The target is a PAC2 family protein from Brevibacterium, and the sequence used may represent one domain of it. Its site consists mainly of helices near the C terminus and neighboring loops, where hydrophobic and aromatic side chains lie among many charged ones.

The target sequence is: MSFLPSGPGRLVVIAFEGWNDAGEAAVDTARHLVAVWGLQGRTLFSGDDYFDMTFIRPVLTRDADGPHIEWPGCTTHTGTVPGTGLEIEVIIGTEPSYRWQEYIGRVRERLTEGDRVVLLGSLLADVTHTRPLPVSTTAEDPELAAEPEIERSEYTGPVGILGVLATTLAEAGLPTVSQWVAVPAYAASSPSPKAVLAMLGAFEDLTGLVVDQHELVDEARAWETGTDALVDSDEDLAEHVARIEGMTDATELPQASGEAIAREFERYLDRRRRED

The starting design is a 93-residue minibinder: SLRKRIEKSFDQFRETIKLLEAGKNEAFGKEFRKLMEDMAEEFSEDLYLDMAEFSIYYLYKNYSLEEEDFENFGIDSKEILGEDFDFDKLKKR

Here is the predicted structure of the unmutated complex.
């Protein structure tokens, strides 16, 4: 079952920098979609109303035209998925410091009936860099969660902007799914391309789309090798990793079933054909 | 159905991978070679070669196995995929 609009609606993918973006995996996944699909970006909004600038600093950049200030905010990227005619919007924002309800309202204004929404998040967990990283797919809507690949969200407690958005969109009757990748807590201080690969695989399973991986496989290998070196230099960390490996060696994740591997095989063949 | 037969073979692949995850490298190599033999008997040559190529790619991608690791496990990729097989080209997929 693919989570794609059946009519003239769009697929909308949303990710936020901040608490829900461990290892930058969620935002980097969204940026990868923008890049491989050649989506056109523009600012939705930015500025002082939503952000504590002593905590989330603007960034000074320079190009041939001189210096530029990049303010925190929310950007959108639109286009079509090549070869399909599917309209897509990818929204990337920064988790706000203030006026969350107003901020969410402005994001929601981009969405219309017929749209299908995928929220991307990443969290710290007791997983290892030496294994495939797990991705969960959840929905607040019980009818969506009836699908075999989608779990019902039953979380209770503090939430970041992604959780607020998921709840808000579900209450508005917009079909919304959240995908969450687990990132090793000991390796989350740098970008995690292995987590991006894991998210892409789960996104492909959810949508039925095939996403070009470009250099991500090589980058994930380099990240894993660098993390090996870190672990090898720290006896306590090596013992910690070995302990986690002992707890998770017999994985029963849906991503590891023969059916899931067969779907990945079909996508592999499709990518190989496209390269020829 | 063909789809179900492919899924069953990849269920066996999953079980074989558990040996790798447990650090049982000699057993993994033996069971992987047996799995390739079973696939070659079960499927057409073209489909078998596609499944075998993918299985090696899957291990590279998800378990970081390089060409030397396969050799150390007793897995001869060129015997499986042909003398023209190029691991470096596979890695760029």
């Amino acid at each position: 079952m693919s989570f794609l609009p059946s009519g003239p609606g769009r697929l909308v993918v949303i990710a936020f920098e901040g608490w829900n973006d461990a290892g930058e995996a969620a935002v980097d996944t969204a940026r990868h979609l923008v890049a491989v699909w050649g989506l056109q970006g523009r600012t939705l909004f930015s500025g002082d109303d939503y952000f504590d600038m002593t905590f989330i600093r603007p960034v000074l950049t320079r190009d041939a035209d001189g210096p530029h200030i990049e303010w925190p905010g929310c950007t959108t990227h639109t286009g079509t998925v090549p070869g399909t005619g599917l309209e897509i919007e990818v929204i990337i924002g920064t988790e706000p410091s203030y006026r969350w309800q107003e901020y969410i309202g402005r994001v929601r204004e981009r969405l219309t009936e017929g749209d299908r929404v995928v929220l991307l998040g990443s969290l710290l967990a007791d997983v290892t860099h030496t294994r495939p990283l797990p991705v969960s797919t959840t929905a607040e809507d019980p009818e969506l969660a009836a699908e075999p690949e989608i779990e019902r969200s039953e979380y209770t407690g503090p939430v970041g902007i992604l959780g607020v958005l998921a709840t808000t969109l579900a209450e508005a009757g917009l079909p919304t799914v959240s995908q969450w990748v687990a990132v090793p807590a000991y390796a989350a201080s740098s970008p995690s391309p292995k987590a991006v690969l894991a998210m892409l695989g789960a996104f492909e399973d959810l949508t039925g789309l095939v996403v070009d991986q470009h250099e991500l496989v090589d980058e994930a290998r380099a990240w894993e090798t660098g993390t090996d070196a870190l672990v090898d230099s720290d006896e306590d960390l090596a013992e910690h990793v070995a302990r986690i490996e002992g707890m998770t060696d017999a994985t029963e994740l849906p991503q590891a079933s023969g059916e899931a591997i067969a779907r990945e095989f079909e996508r592999y063949l499709d990518r190989r054909r496209r390269e020829d | 159905s063909l789809r179900k037969r492919i899924e069953k073979s990849f269920d066996q692949f999953r079980e074989t991978i558990k040996l790798l995850e447990a650090g049982k490298n000699e057993a993994f190599g033996k069971e992987f070679r047996k799995l390739m033999e079973d696939m070659a008997e079960e499927f057409s040559e073209d489909l078998y070669l596609d499944m075998a190529e993918f299985s090696i790619y899957y291990l590279y991608k998800n378990y970081s196995l390089e060409e030397e690791d396969f050799e150390n496990f007793g897995i001869d990729s060129k015997e499986i995929l042909g003398e023209d097989f190029d691991f470096d080209k596979l890695k760029k997929r």

All structures and changes in binding described here come from computation, not from experiment.

In the starting complex, binder helices 1 and 3 lie against a target helix bearing Ile261, Phe265 and Tyr268, while the loop after helix 3 reaches target Arg221 and Glu224. Each variant is made from, and compared with, the best design so far, called the incumbent. Substitutions are always in the binder, and every residue numbered above 93 belongs to the target.

With threonine in place of Ser64, predicted affinity is essentially unchanged, and the starting design remains the incumbent. This loop serine hydrogen-bonds to target Arg221 and Glu224, whereas threonine only rests against Arg221. Those hydrogen bonds therefore appear to contribute little.

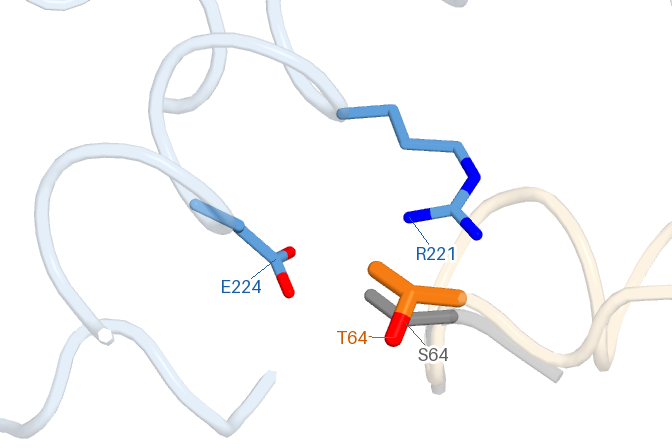
Threonine (orange) in place of Ser64 (gray), with target Arg221 and Glu224 in blue. The close-ups each come from a single predicted structure, whose polar contacts are dashed; the text goes by what most predictions agree on, which may be fewer bonds.

Leucine in place of Phe54 is expected to reduce affinity. From helix 3, the phenylalanine contacts target Ile261, Glu264, Phe265 and Tyr268; leucine reaches only Phe265 and Tyr268. The smaller side chain probably covers this patch less well, and a new contact between binder Arg14 and target Gln255 does not compensate.

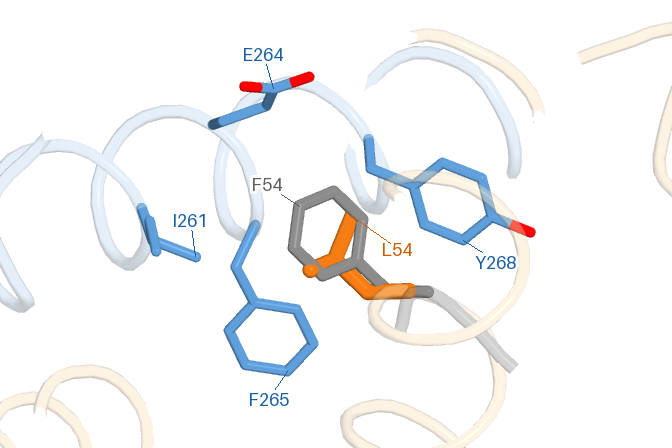
Leucine in place of Phe54, with target Ile261, Glu264, Phe265 and Tyr268.

Asparagine in place of Lys92 is favored by the calculation, and this variant becomes the incumbent. The position, in helix 6, is peripheral: lysine grazes target Glu275, and asparagine grazes Asp218 and Glu275. Elsewhere, binder Arg14, Ile17 and Lys18 settle against target Thr251. The benefit may thus be indirect, although the contacts do not show how it reaches helix 1.

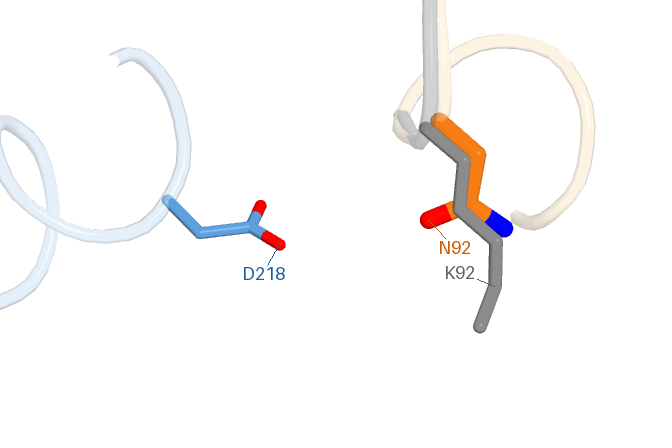
Asparagine in place of Lys92, with target Asp218.

Lysine in place of Glu7, alanine in place of Arg14 and isoleucine in place of Ser64 are together predicted to be severely damaging. Lys7 removes a like-charge pairing with target Glu259, but Ala14 loses the arginine's packing against Thr251 and Ser257, and Ile64 trades hydrogen bonds to Arg221 and Glu224 for contact with Pro254. The binder shifts on the target, its Ile17 and Lys18 leaving Thr251 and its Glu21 no longer lying against Arg131. No one substitution can be held responsible.

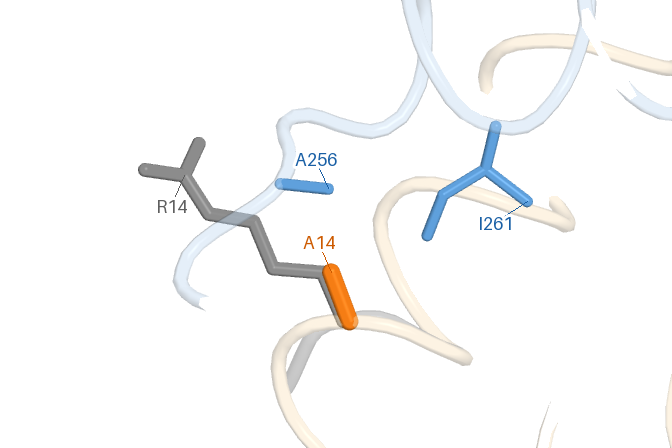
Alanine in place of Arg14, with target Ala256 and Ile261 and the previous binder superimposed on the new pose.

Predicted affinity decreases with leucine in place of Met51. Both side chains rest on target Phe265 from helix 3, so the local contacts do not explain the difference. Binder Arg14, Ile17 and Lys18 do lose contact with target Thr251, suggesting that in this background the branched leucine alters the seating of helix 1.

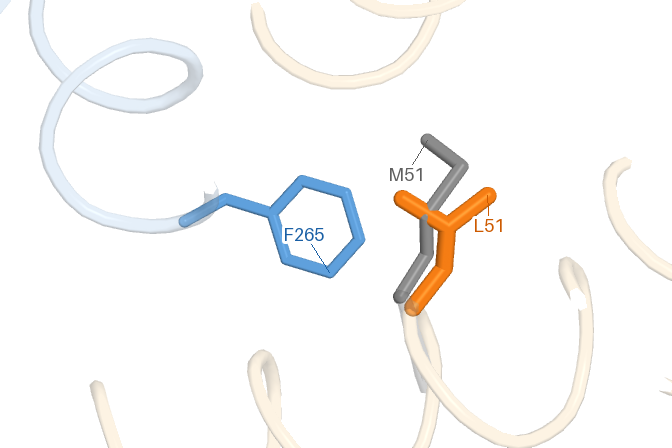
Leucine in place of Met51, beside target Phe265.

Lysine in place of Arg14 is disfavored by the calculation. Arginine lies against target Thr251 and Ser257, while lysine only brushes Ala256, Ser257 and Ile261, and binder Ile17 and Lys18 also leave Thr251. Since the charge is conserved, the reach and broad, flat guanidinium group of arginine are probably what matter here.

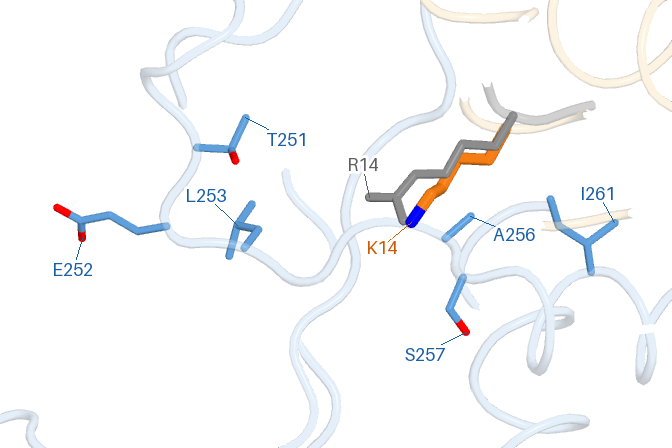
Lysine in place of Arg14, with target Thr251, Ala256, Ser257 and Ile261.

With glutamine in place of Glu7, predicted affinity decreases. This helix 1 glutamate touches target Gly258 and Glu259, despite sharing the latter's charge. Glutamine removes the potential repulsion but retains only the Glu259 contact, and binder Arg14 loses its packing against target Ser257. The lost packing may outweigh any electrostatic relief.

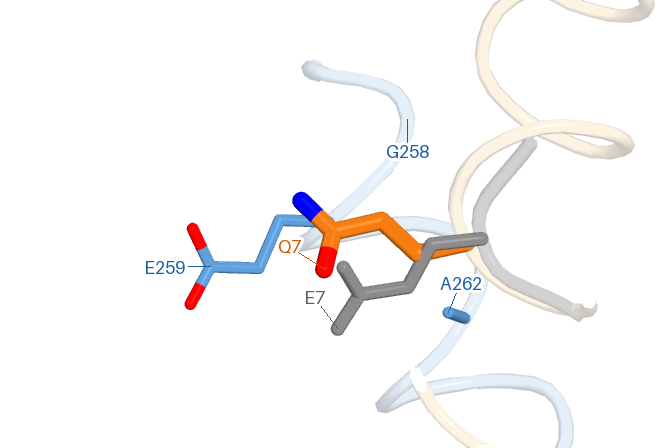
Glutamine in place of Glu7, with target Gly258, Glu259 and Ala262.

Glycine in place of Ser64 is expected to enhance affinity, and it joins Asn92 in the incumbent. The serine's hydrogen bonds to target Arg221 and Glu224 give way to marginal contact, while nearby binder Lys61 gains packing against target Val217. Threonine has already suggested that these bonds are dispensable; glycine may additionally permit a loop conformation that seats the end of helix 3 better.

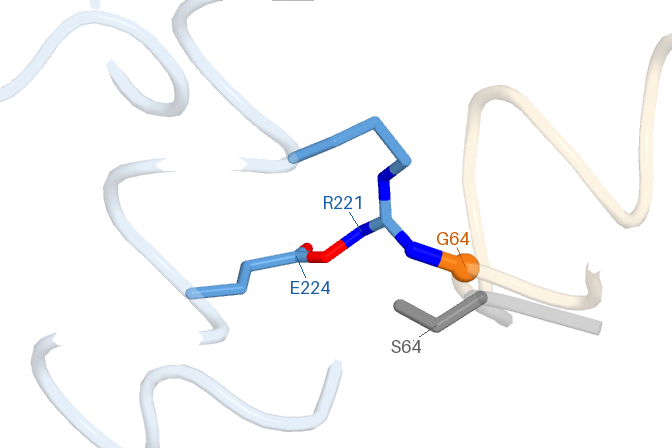
Glycine in place of Ser64, near target Arg221 and Glu224.

Methionine in place of Tyr63 is strongly disfavored by the calculation. At the end of helix 3, tyrosine lies against target Pro132, whereas methionine finds no stable partner. Binder Arg14, Ile17 and Lys18 lose Thr251, and new interactions of binder Glu66 with target Arg221 and binder Leu90 with target Tyr268 do not make up the deficit. Aromatic rings pack well against proline, and this pairing may help position the wider interface.

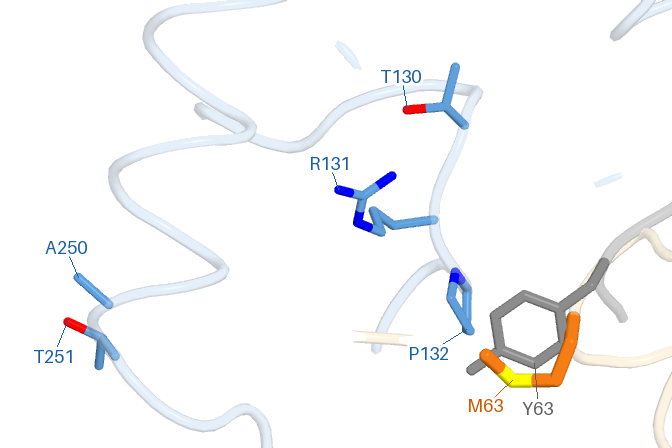
Methionine in place of Tyr63, with target Thr130, Arg131, Pro132, Ala250 and Thr251.

A variant with leucine in place of Glu7, glutamate in place of Asp11 and glutamine in place of Arg14 shows a large decrease in predicted affinity. Leu7 keeps the contacts with target Gly258 and Glu259, but Glu11 lacks the aspartate's hydrogen bond to the Gly258 backbone. Gln14 retains Ser257 and gains Ile261 while giving up Thr251 and Ala256. Binder Phe10 also loses Gly258, and Ile17 and Lys18 lose Thr251. Helix 1 seems to loosen, although the individual effects cannot be separated.

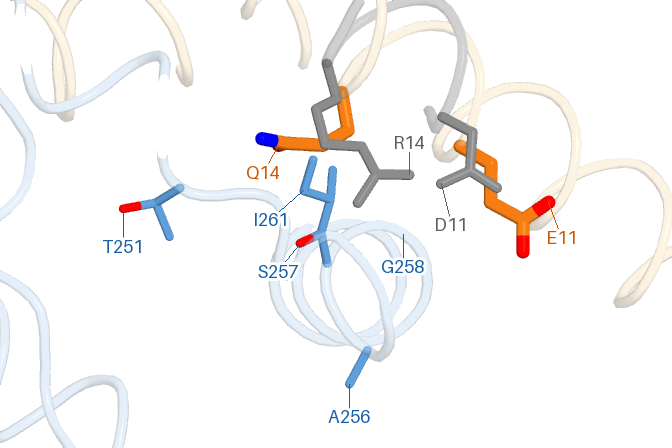
Glutamine in place of Arg14 and glutamate in place of Asp11, with target Thr251, Ala256, Ser257, Gly258 and Ile261.

When glutamate in place of Asp11 is combined with glutamate in place of Ala27 and leucine in place of Met51, predicted affinity increases, and all three pass into the incumbent. Here Glu11 preserves the hydrogen bond to the backbone of target Gly258 and adds packing against that residue. Position 27, in helix 2, has no persistent target contact before or after, and Leu51 touches Phe265 as methionine does. The closer fit of Glu11 is a plausible contributor, but it is not isolated. Leu51 is disfavored alone in an earlier incumbent, so its cost is either offset here or dependent on context.

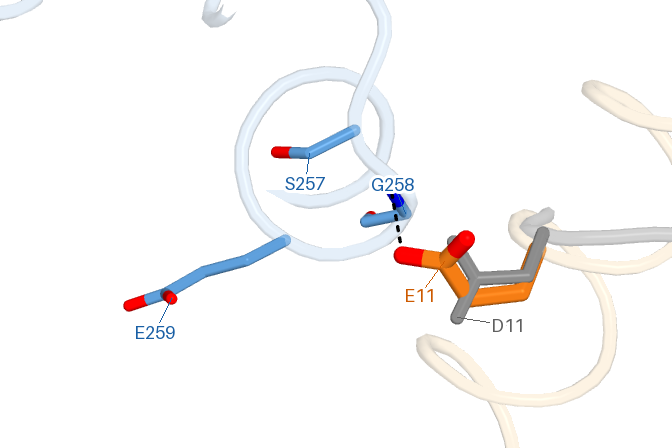
Glutamate in place of Asp11, with target Ser257, Gly258 and Glu259.

Lysine in place of Glu11 is predicted to be damaging. The hydrogen bond and packing at target Gly258 dwindle to a glancing contact. Binder Glu7 also loses Gly258 and Arg14 loses Thr251, although Ile6 gains Phe265. Gly258 lies at the start of a target helix, where exposed backbone amides generally suit a carboxylate; lysine's inability to accept their hydrogen bonds probably accounts for the result.

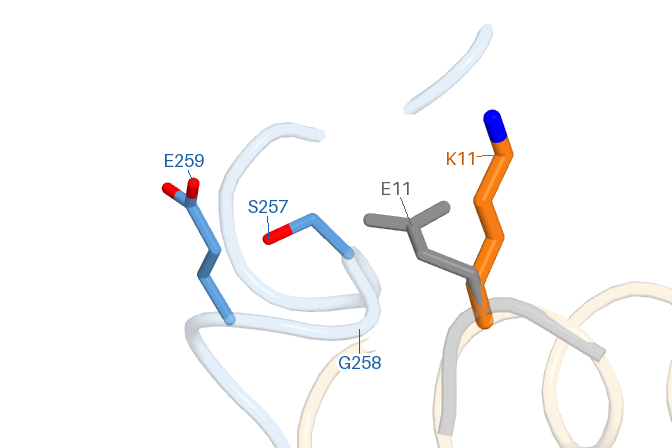
Lysine in place of Glu11, with target Ser257, Gly258 and Glu259.

In the current background, lysine in place of Arg14 is expected to reduce affinity greatly. The arginine now hydrogen-bonds to the backbones of target Thr251 and Ala256, lies against both and Ser257, and forms a salt bridge with Glu252. Lysine keeps only faint contacts, binder Ile17 and Lys18 leave Thr251, and binder Glu21 loses its hydrogen bond to the Ala250 backbone. The penalty may be larger than before because there is a richer network to lose.

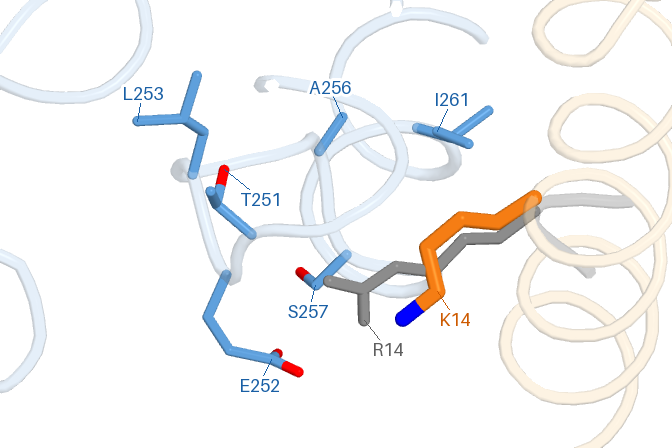
Lysine in place of Arg14, with target Thr251, Glu252, Ala256 and Ser257.

Lysine in place of Arg14, accompanied by arginine in place of Ile56 and aspartate in place of Glu66, is predicted to be tolerated, with no clear gain, so the incumbent stands. Lys14 exchanges the arginine's network for contact with target Gln255. Neither position 56 in helix 3 nor loop position 66 engages the target consistently, before or after. Binder Tyr57 gains Val217, while Phe13 loses Ile261 and Ile17 and Lys18 lose Thr251. The accompanying substitutions apparently offset the cost of lysine, but the contacts do not establish how.

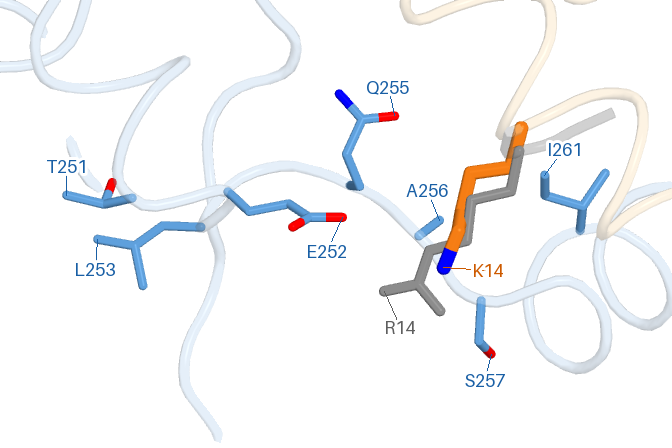
Lysine in place of Arg14, with target Thr251, Glu252, Gln255 and Ala256.

The best design overall carries Glu11, Glu27, Leu51, Gly64 and Asn92. It is strongly favored over the starting design by the calculation, and its interface is predicted with confidence.

Its sequence is: SLRKRIEKSFEQFRETIKLLEAGKNEEFGKEFRKLMEDMAEEFSEDLYLDLAEFSIYYLYKNYGLEEEDFENFGIDSKEILGEDFDFDKLKNR

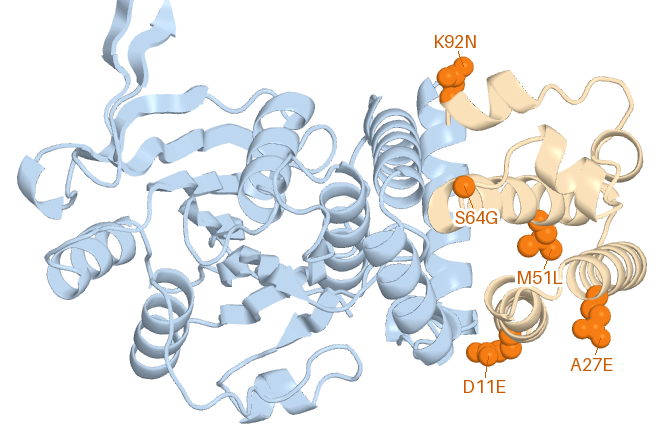
The final complex, with the target in pale blue, the binder in pale orange and side chains that differ from the start as orange spheres.

The predictions favor a binder that covers target Ile261, Phe265 and Tyr268 with large hydrophobic side chains. Binder Phe54 is preferred to leucine there, and Phe10, Tyr57 and Tyr58, though never varied, help cover the same surface. Around it, binder Arg3 pairs with target Glu266, Asp50 and Glu53 with Arg272, and Lys61 with Glu264. The calculation also favors an aromatic ring at position 63 against target Pro132, a carboxylate at position 11 for the Gly258 backbone, and arginine at position 14 for the stretch from Thr251 to Ser257. At loop position 64, glycine is preferred to a hydrogen-bonding side chain.

The predictions argue against removing the rings at positions 54 and 63, reversing the charge at position 11, replacing Arg14 with lysine on its own, or neutralizing Glu7 merely because it neighbors another acid. Most disfavored variants also draw helix 1 away from target Thr251, so that contact, although not indispensable, is worth preserving even when a substitution lies elsewhere.